# Mutating an antibody Fv against a sulfurtransferase TusA family protein

Target sequence: MIDDTLDCTGLMCPMPIVKLAKKMKEMESGKVLELVADDVGSKEDVPAWCNRTGNELVDQKEEGGKFIYYVKKK

Starting Fv, numbered sequentially along each chain: VH: EVQLVESGGGLVQPGGSLRLSCAASGFTILYYLIHWVRQAPGKGLEWVARILPFVGLTRYADSVKGRFTISADTSKNTAYLQMNSLRAEDTAVYYCAKDPYGSGENDEDVWGQGTLVTVSS VL: DIQMTQSPSSLSASVGDRVTITCRASQDLSFSYRNYLAWYQQKPGKAPKLLIYWASKLASGVPSRFSGSGSGTDFTLTISSLQPEDFATYYCQQYYYYPITFGQGTKVEIK

Here is the predicted structure of the unmutated complex.
């Protein structure tokens, strides 16, 4: 179940991570954010950010030249 | 004026330590990737490390992992490179640089002037 | 790690010449229509200066005689009419995966 979407297409590292971090401050525990990015740097940085902060990377997929991450607020 | 200024270079013996500073002015480092890139005398460029200060995410070249630590103090608008267990092959000019192509408002390619680190007995 | 190989290592040229420098990556640098390749110029005693990013996009303030082309693994920097201030060393750089890696450099010297 997806509770909100954050579209970071057209943005490069580090902007998807900056926007992800800011958005997560607003979200309630247990809610799931869909993050969409098309910068290859996100593949390493999104999982690293989740691991560092304790937020859960529930799923990810690559589709149509985009990366889609599902991040659950701890 | 957007500027990066490195400091802290010098002569040090093998096994010694040194701390480099990268002081920024004209922009806040908080939302930018700050890199360290080094160049041995007469040689090419070698990326060393980078940090995203906003979230504290770091990356290191394999040649320096476990020996070097990149950090940032956003209240001083300064990044640092702590270099421990220095070796002769770490001898280089060390540059700090702001990533120009992912930043948004400030597209400018910014490098400091470099600071020389010499590791020699 | 992605290895970057430049050719030639050095060249001699005259003012007004057309100069080409090539860069080969050990793996594909493309994703979603972008090529994660940059070109830098460096003069003795100075920091590198960005010329080209995204393989072909001219950085701000860089003269139009510089151009970049190529995709995937093979890239070219061209200087259409060499000027006295263009004698320098040129580096390609990939930013597709960490660690960021540079080519070994191409020194452009006056003939």
């Amino acid at each position: 179940m997806i509770d909100d979407t954050l579209d970071c297409t057209g943005l490069m590292c580090p902007m998807p991570i900056v926007k992800l971090a800011k958005k997560m401050k607003e979200m309630e525990s247990g809610k799931v954010l869909e993050l969409v990015a098309d910068d290859v740097g996100s593949k390493e940085d999104v999982p690293a950010w989740c691991n560092r902060t304790g937020n859960e990377l529930v799923d990810q997929k690559e589709e149509g030249g985009k990366f889609i991450y599902y991040v659950k607020k701890k | 004026e957007v500027q990066l200024v490195e400091s802290g270079g010098g002569l040090v013996q093998p096994g010694g330590s040194l701390r480099l500073s990268c002081a920024a002015s004209g922009f806040t480092i908080l939302y930018y990737l700050i890199h360290w890139v080094r160049q041995a005398p007469g040689k090419g460029l070698e990326w060393v490390a980078r940090i995203l200060p906003f979230v504290g995410l770091t990356r290191y070249a394999d040649s320096v992992k476990g020996r070097f630590t990149i950090s940032a103090d956003t209240s001083k608008n300064t990044a640092y490179l702590q270099m421990n267990s220095l070796r002769a092959e770490d001898t280089a000019v060390y540059y700090c640089a702001k990533d120009p192509y992912g930043s948004g408002e400030n597209d400018e390619d910014v490098w400091g002037q470099g600071t020389l680190v010499t590791v020699s007995s | 790690d992605i290895q970057m190989t430049q050719s030639p290592s050095s060249l001699s040229a005259s003012v007004g010449d057309r100069v080409t420098i090539t860069c080969r990556a050990s793996q594909d640098l493309s994703f979603s229509y972008r090529n994660y390749l940059a070109w830098y110029q460096q003069k003795p005693g100075k920091a590198p200066k960005l010329l080209i990013y995204w393989a072909s996009k001219l950085a701000s303030g860089v003269p139009s005689r510089f151009s970049g082309s190529g995709s995937g693994t093979d890239f070219t920097l061209t200087i259409s009419s060499l000027q006295p201030e263009d004698f320098a060393t040129y580096y390609c750089q990939q930013y597709y995966y960490y660690p960021i890696t540079f080519g070994q450099g191409t020194k452009v010297e006056i003939k």

Nothing here comes from an experiment: all structures and effects on binding are computed predictions.

## Round 1: light Y36N

With light Y36N, the modelled interface deteriorates sharply. Tyr36, in CDR-L1, hydrogen-bonds to target Asp39 and the backbone of Val40 while resting against that valine. Asparagine is probably too short to do the same, although the mutant cannot be placed reliably on the target. The starting design stays.

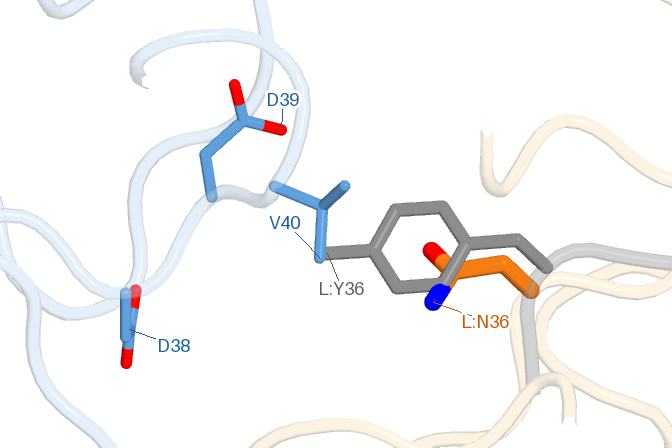
Light Y36N near target Asp38, Asp39 and Val40, with the old side chain gray, the new one orange and target residues blue. The close-ups each come from a single predicted structure, whose polar contacts are dashed; the description keeps to bonds found in a majority of the models.

## Round 2: heavy S103K

Heavy S103K improves the modelled interface and is carried forward. In CDR-H3, Ser103 only grazes target Met15, whereas lysine lies against it, plausibly using its long hydrocarbon stem. Elsewhere, target Glu44 gains a backbone hydrogen bond with light Tyr98 and loses its salt bridge to heavy Arg59.

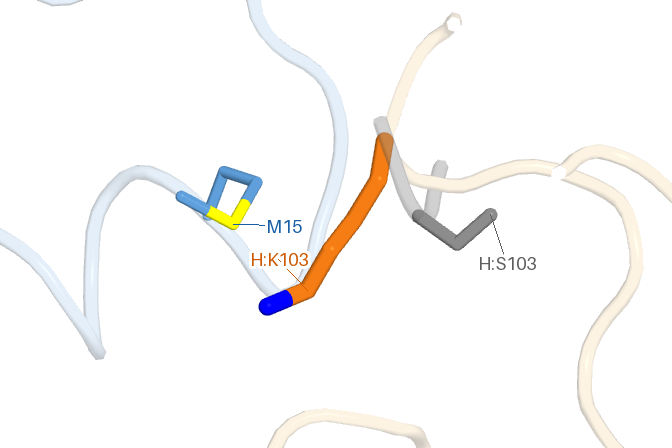
Heavy S103K beside target Met15.

## Round 3: heavy L57I + light Y36G

The modelled interface deteriorates under heavy L57I + light Y36G, and both are dropped. In CDR-H2, Ile57 keeps leucine's contacts with target Asp45 and Trp49 but loses Ala48. Light Gly36 gives up the hydrogen bonds to target Asp39 and Val40 and merely brushes Met12. Losing the tyrosine is a likely cause, but other contacts shift too, and neither mutation is tested alone.

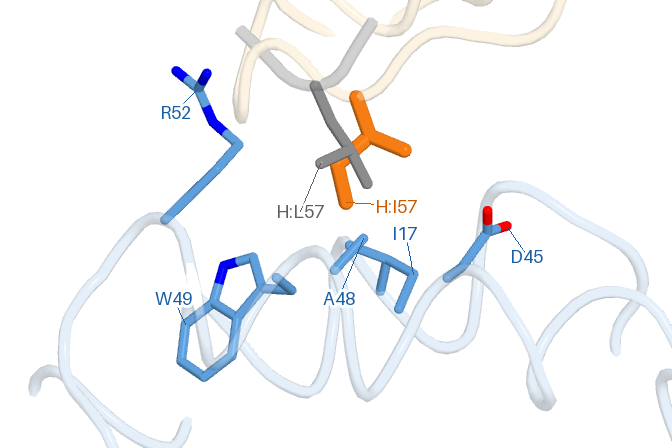
Heavy L57I among target Ile17, Asp45, Ala48, Trp49 and Arg52.

## Round 4: heavy Y31R

Heavy Y31R makes the modelled interface deteriorate and is discarded. Tyr31 of CDR-H1 leans on target Val18 and Lys22. Arginine retains the valine contact but brings a positive charge close to the lysine, which suggests repulsion.

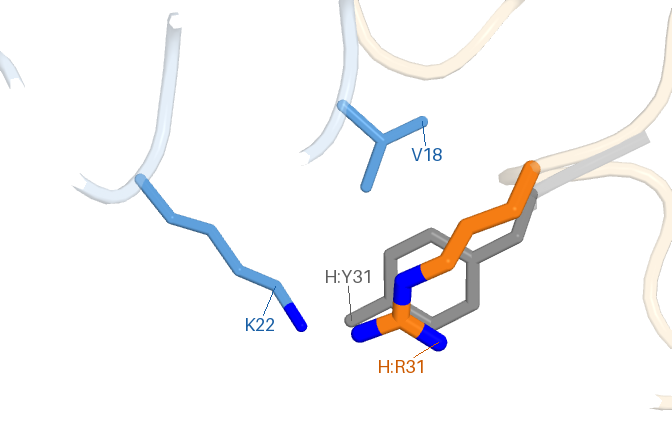
Heavy Y31R with target Val18 and Lys22.

## Round 5: light Y36N

Light Y36N returns, now in the design carrying heavy S103K, and the modelled interface again deteriorates severely. Once more no dependable bound structure emerges. The gain in CDR-H3 apparently cannot replace the tyrosine's hold on target Asp39 and Val40, and light Tyr36 stays.

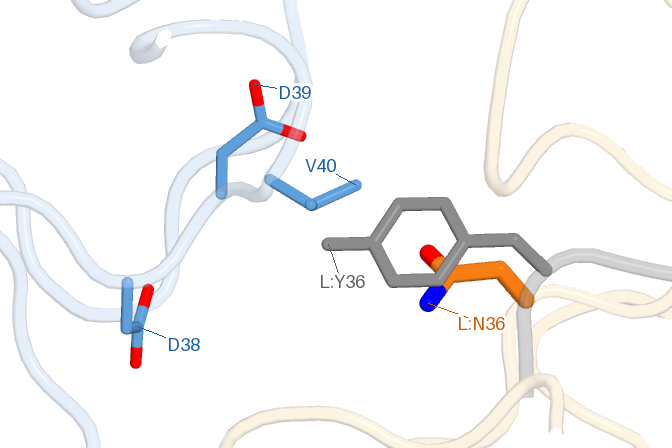
Light Y36N beside target Asp38, Asp39 and Val40.

## Round 6: heavy E105G + light F31H

Together, heavy E105G + light F31H improve the modelled interface, and both join the best design so far. In CDR-L1, His31 preserves phenylalanine's contacts with target Val40, Gly65 and Phe67, gives up Asp38 and Glu62, and adds a hydrogen bond to the Gly65 backbone. Light Arg34 loses its hydrogen bond to the backbone of target Asp38.

Heavy position 105, in CDR-H3, has no lasting target contact before or after. The histidine's new bond may help, as may a change in CDR-H3 charge or flexibility, but the contributions cannot be separated.

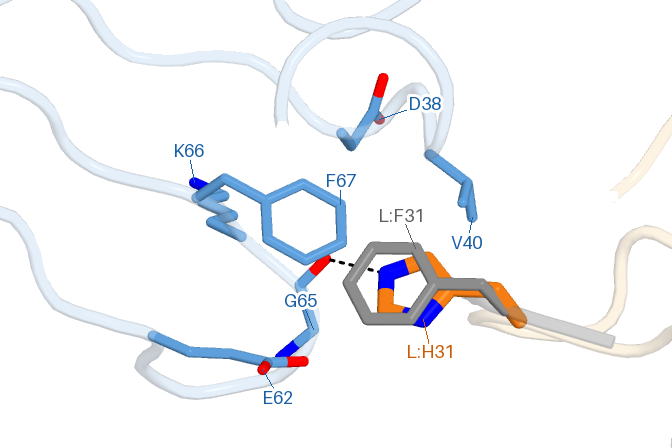
Light F31H among target Asp38, Val40, Glu62, Gly65 and Phe67.

## Round 7: light Y36W

A large deterioration of the modelled interface follows light Y36W, which is rejected. Tryptophan touches target Met12, Asp39 and Val40 but lacks tyrosine's hydrogen bonds. Aromatic bulk seems insufficient: the variants tried here point to a need for a hydroxyl held at tyrosine's reach.

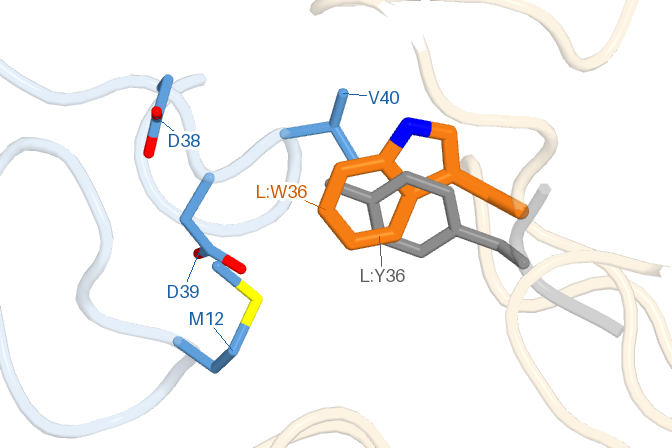
Light Y36W with target Met12, Asp38, Asp39 and Val40.

## Round 8: light S32N

Light S32N leaves the modelled interface essentially unchanged, so serine remains. Either small polar residue at this CDR-L1 position hydrogen-bonds to the backbone of target Gly65, and asparagine's extra contact with that glycine brings no evident benefit.

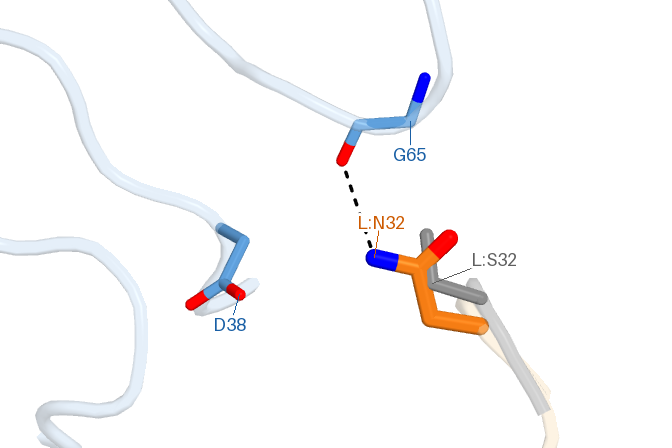
Light S32N near target Asp38 and Gly65.

## Round 9: heavy L52T

The modelled interface holds about level with heavy L52T, which is not adopted. Leu52 of CDR-H2 meets target Pro14 and Ile17, while the shorter threonine reaches only Pro14. The contact with Ile17 therefore appears dispensable.

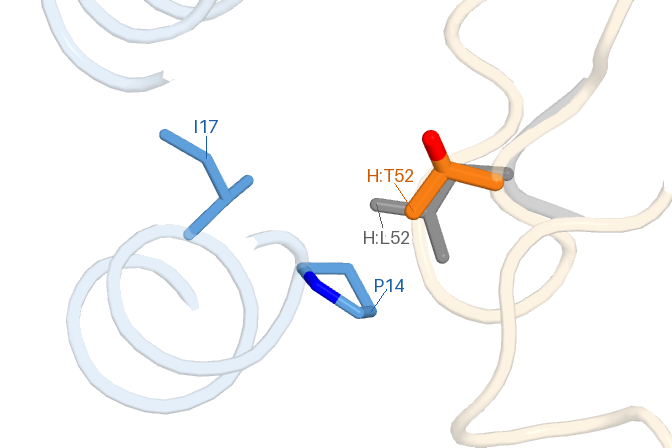
Heavy L52T beside target Pro14 and Ile17.

## Round 10: heavy L57F + heavy P100S

With heavy L57F + heavy P100S, the modelled interface deteriorates greatly, and neither is kept. Phe57 retains leucine's contact with target Ala48 but trades Asp45 for Trp49 and Arg52. Position 100 of CDR-H3 makes no persistent target contact as proline or serine. The larger ring may fit the target helix poorly, or losing proline may loosen the loop; the contacts do not settle it.

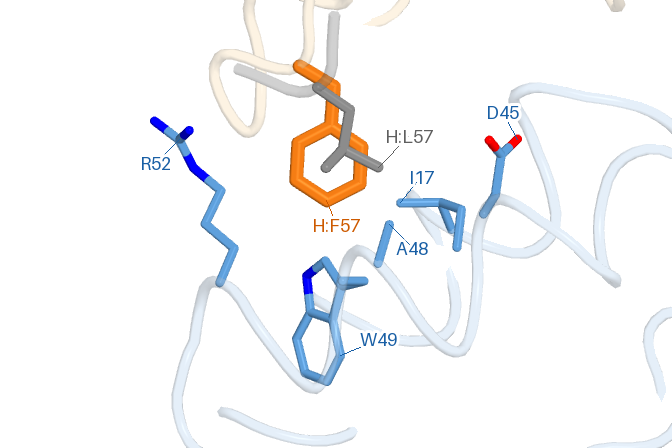
Heavy L57F among target Ile17, Asp45, Ala48, Trp49 and Arg52.

## Round 11: heavy F54Y + light Y96W

Heavy F54Y + light Y96W make little difference to the modelled interface and are left behind. In CDR-H2, Tyr54 covers target Val18, Ala21 and Lys22 as phenylalanine does, and adds a hydrogen bond to Lys25. In CDR-L3, Trp96 meets target Val40 just as tyrosine does. Both sites seem to tolerate another aromatic residue, unless opposing effects cancel.

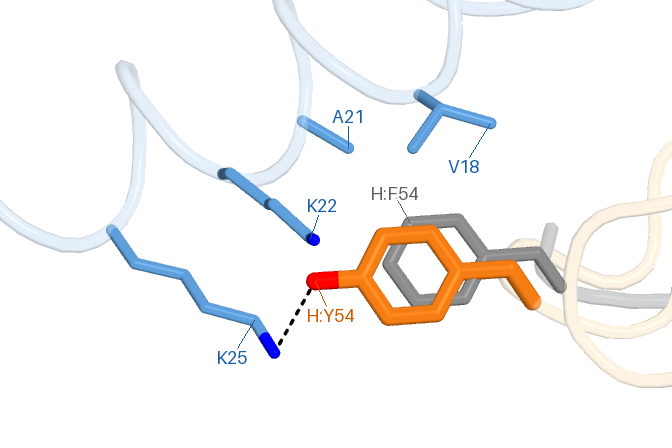
Heavy F54Y with target Val18, Ala21, Lys22 and Lys25.

## Round 12: heavy R50V + heavy G102S

Under heavy R50V + heavy G102S the modelled interface deteriorates, so the best design so far stands. Arg50 of CDR-H2 forms a salt bridge with target Asp45, which the short, uncharged valine cannot replace. In CDR-H3, Gly102 skims target Met12 and Cys13, and serine extends this faint contact to Pro14 and Met15. The lost charge pair is the likelier cause, though it is not isolated.

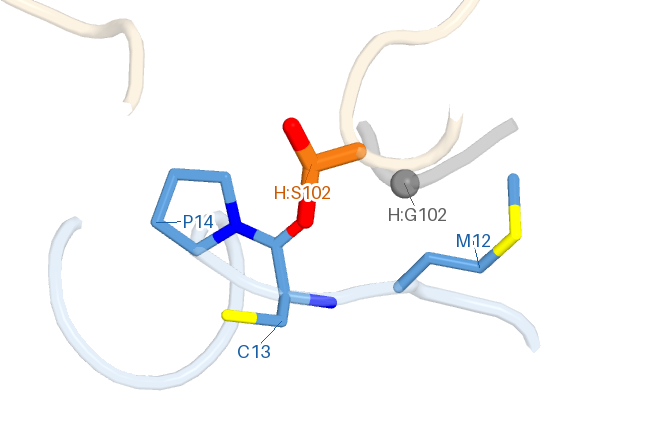
Heavy G102S near target Met12, Cys13 and Pro14.

## Round 13: light H31Y

Light H31Y causes the modelled interface to deteriorate steeply, and histidine stays. Tyrosine still hydrogen-bonds to the backbone of target Gly65 and touches Gly65 and Phe67, but loses Val40. Since phenylalanine and histidine both reach that valine, the added hydroxyl may push the ring out of position.

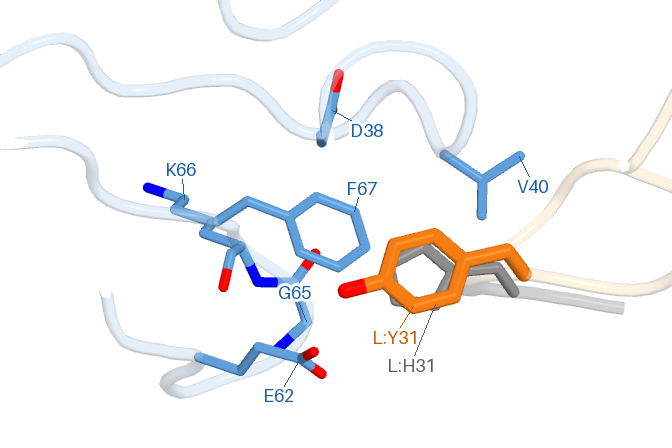
Light H31Y among target Asp38, Val40, Glu62, Gly65 and Phe67.

## Round 14: heavy L33N

The modelled interface improves with heavy L33N, which is retained. Leu33 of CDR-H1 sits against target Cys13 and Pro14, whereas the more polar asparagine hardly reaches them. Heavy Leu52 also loses touch with target Ile17. These reduced contacts do not explain the gain.

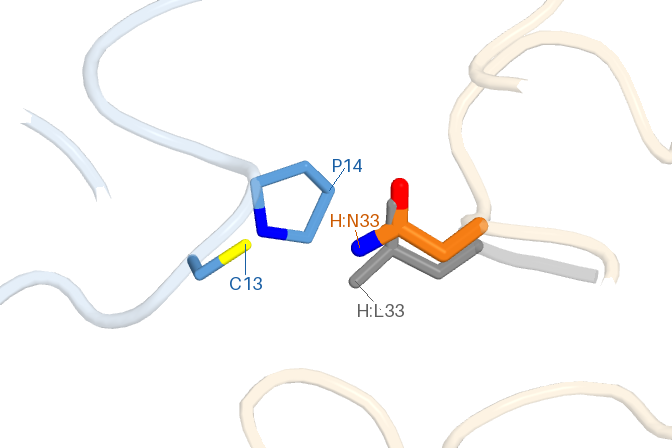
Heavy L33N beside target Cys13 and Pro14.

## Round 15: light Y98L

After light Y98L the modelled interface deteriorates, and the mutation is set aside. Both residues at this CDR-L3 position touch target Glu44, but the backbone hydrogen bond to it disappears with leucine. The aromatic ring may help position the loop against the target.

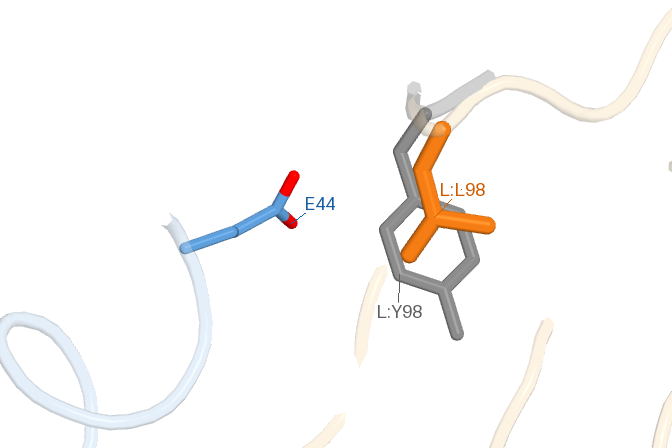
Light Y98L with target Glu44.

## Round 16: heavy E108L

Heavy E108L improves the modelled interface and is kept. Neither glutamate nor leucine steadily engages the target from this CDR-H3 position. Elsewhere, heavy Tyr101 gains contact with target Pro14, and heavy Gly56 forms a backbone hydrogen bond to target Arg52. The effect is presumably indirect, perhaps through loop shape or removal of a negative charge.

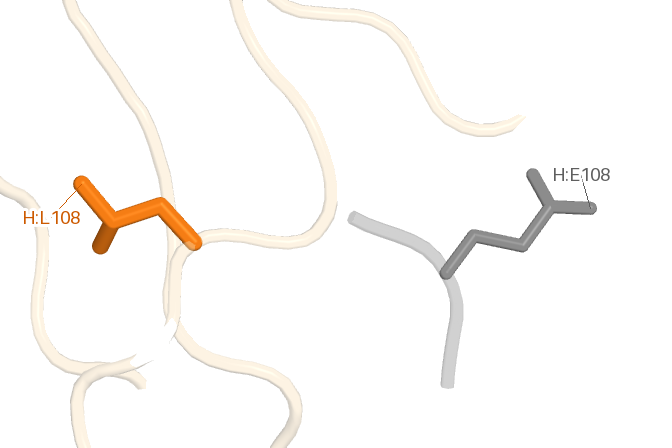
Heavy E108L, with the old binder laid onto the new pose and no target residue near enough to draw.

## The resulting design

The best design overall carries heavy L33N + S103K + E105G + E108L and light F31H. Its modelled interface improves greatly on the starting one and is predicted with confidence.

Final sequence: VH: EVQLVESGGGLVQPGGSLRLSCAASGFTILYYNIHWVRQAPGKGLEWVARILPFVGLTRYADSVKGRFTISADTSKNTAYLQMNSLRAEDTAVYYCAKDPYGKGGNDLDVWGQGTLVTVSS VL: DIQMTQSPSSLSASVGDRVTITCRASQDLSHSYRNYLAWYQQKPGKAPKLLIYWASKLASGVPSRFSGSGSGTDFTLTISSLQPEDFATYYCQQYYYYPITFGQGTKVEIK

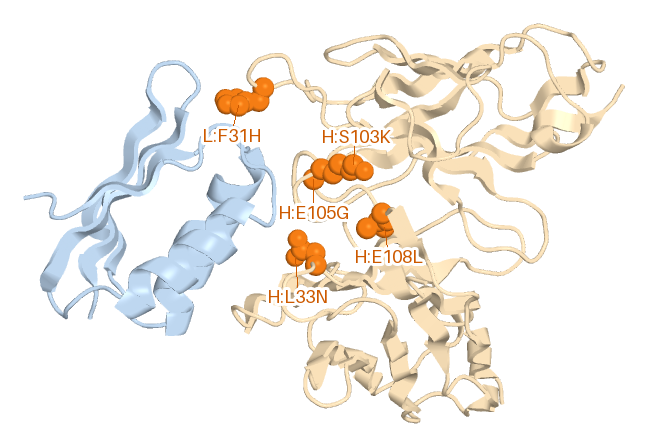
The whole final complex, with the target pale blue, the binder pale orange and side chains that differ from the start as orange spheres.

## What this target wants from a binder

On the light chain, the predictions most clearly favor Tyr36, hydrogen-bonded to target Asp39 and the Val40 backbone. They also favor a compact ring such as histidine at light 31, against target Val40, Gly65 and Phe67, and tyrosine over leucine at light 98, beside target Glu44.

On the heavy chain, they favor uncharged aromatics at 31 and 54 over target Val18 and Lys22, and lysine at 103, which reaches target Met15 when introduced, though that contact is absent from the final model. Heavy Arg50 opposite target Asp45, and heavy Leu57 along the same helix, look worth preserving, on evidence from paired mutations only. Heavy Asn33 and Leu108 are favored despite little or no direct contact.

The predictions argue against replacing light Tyr36, placing tyrosine at light 31, or bringing positive charge near target Lys22. Added contact alone is an unreliable guide to a better modelled interface.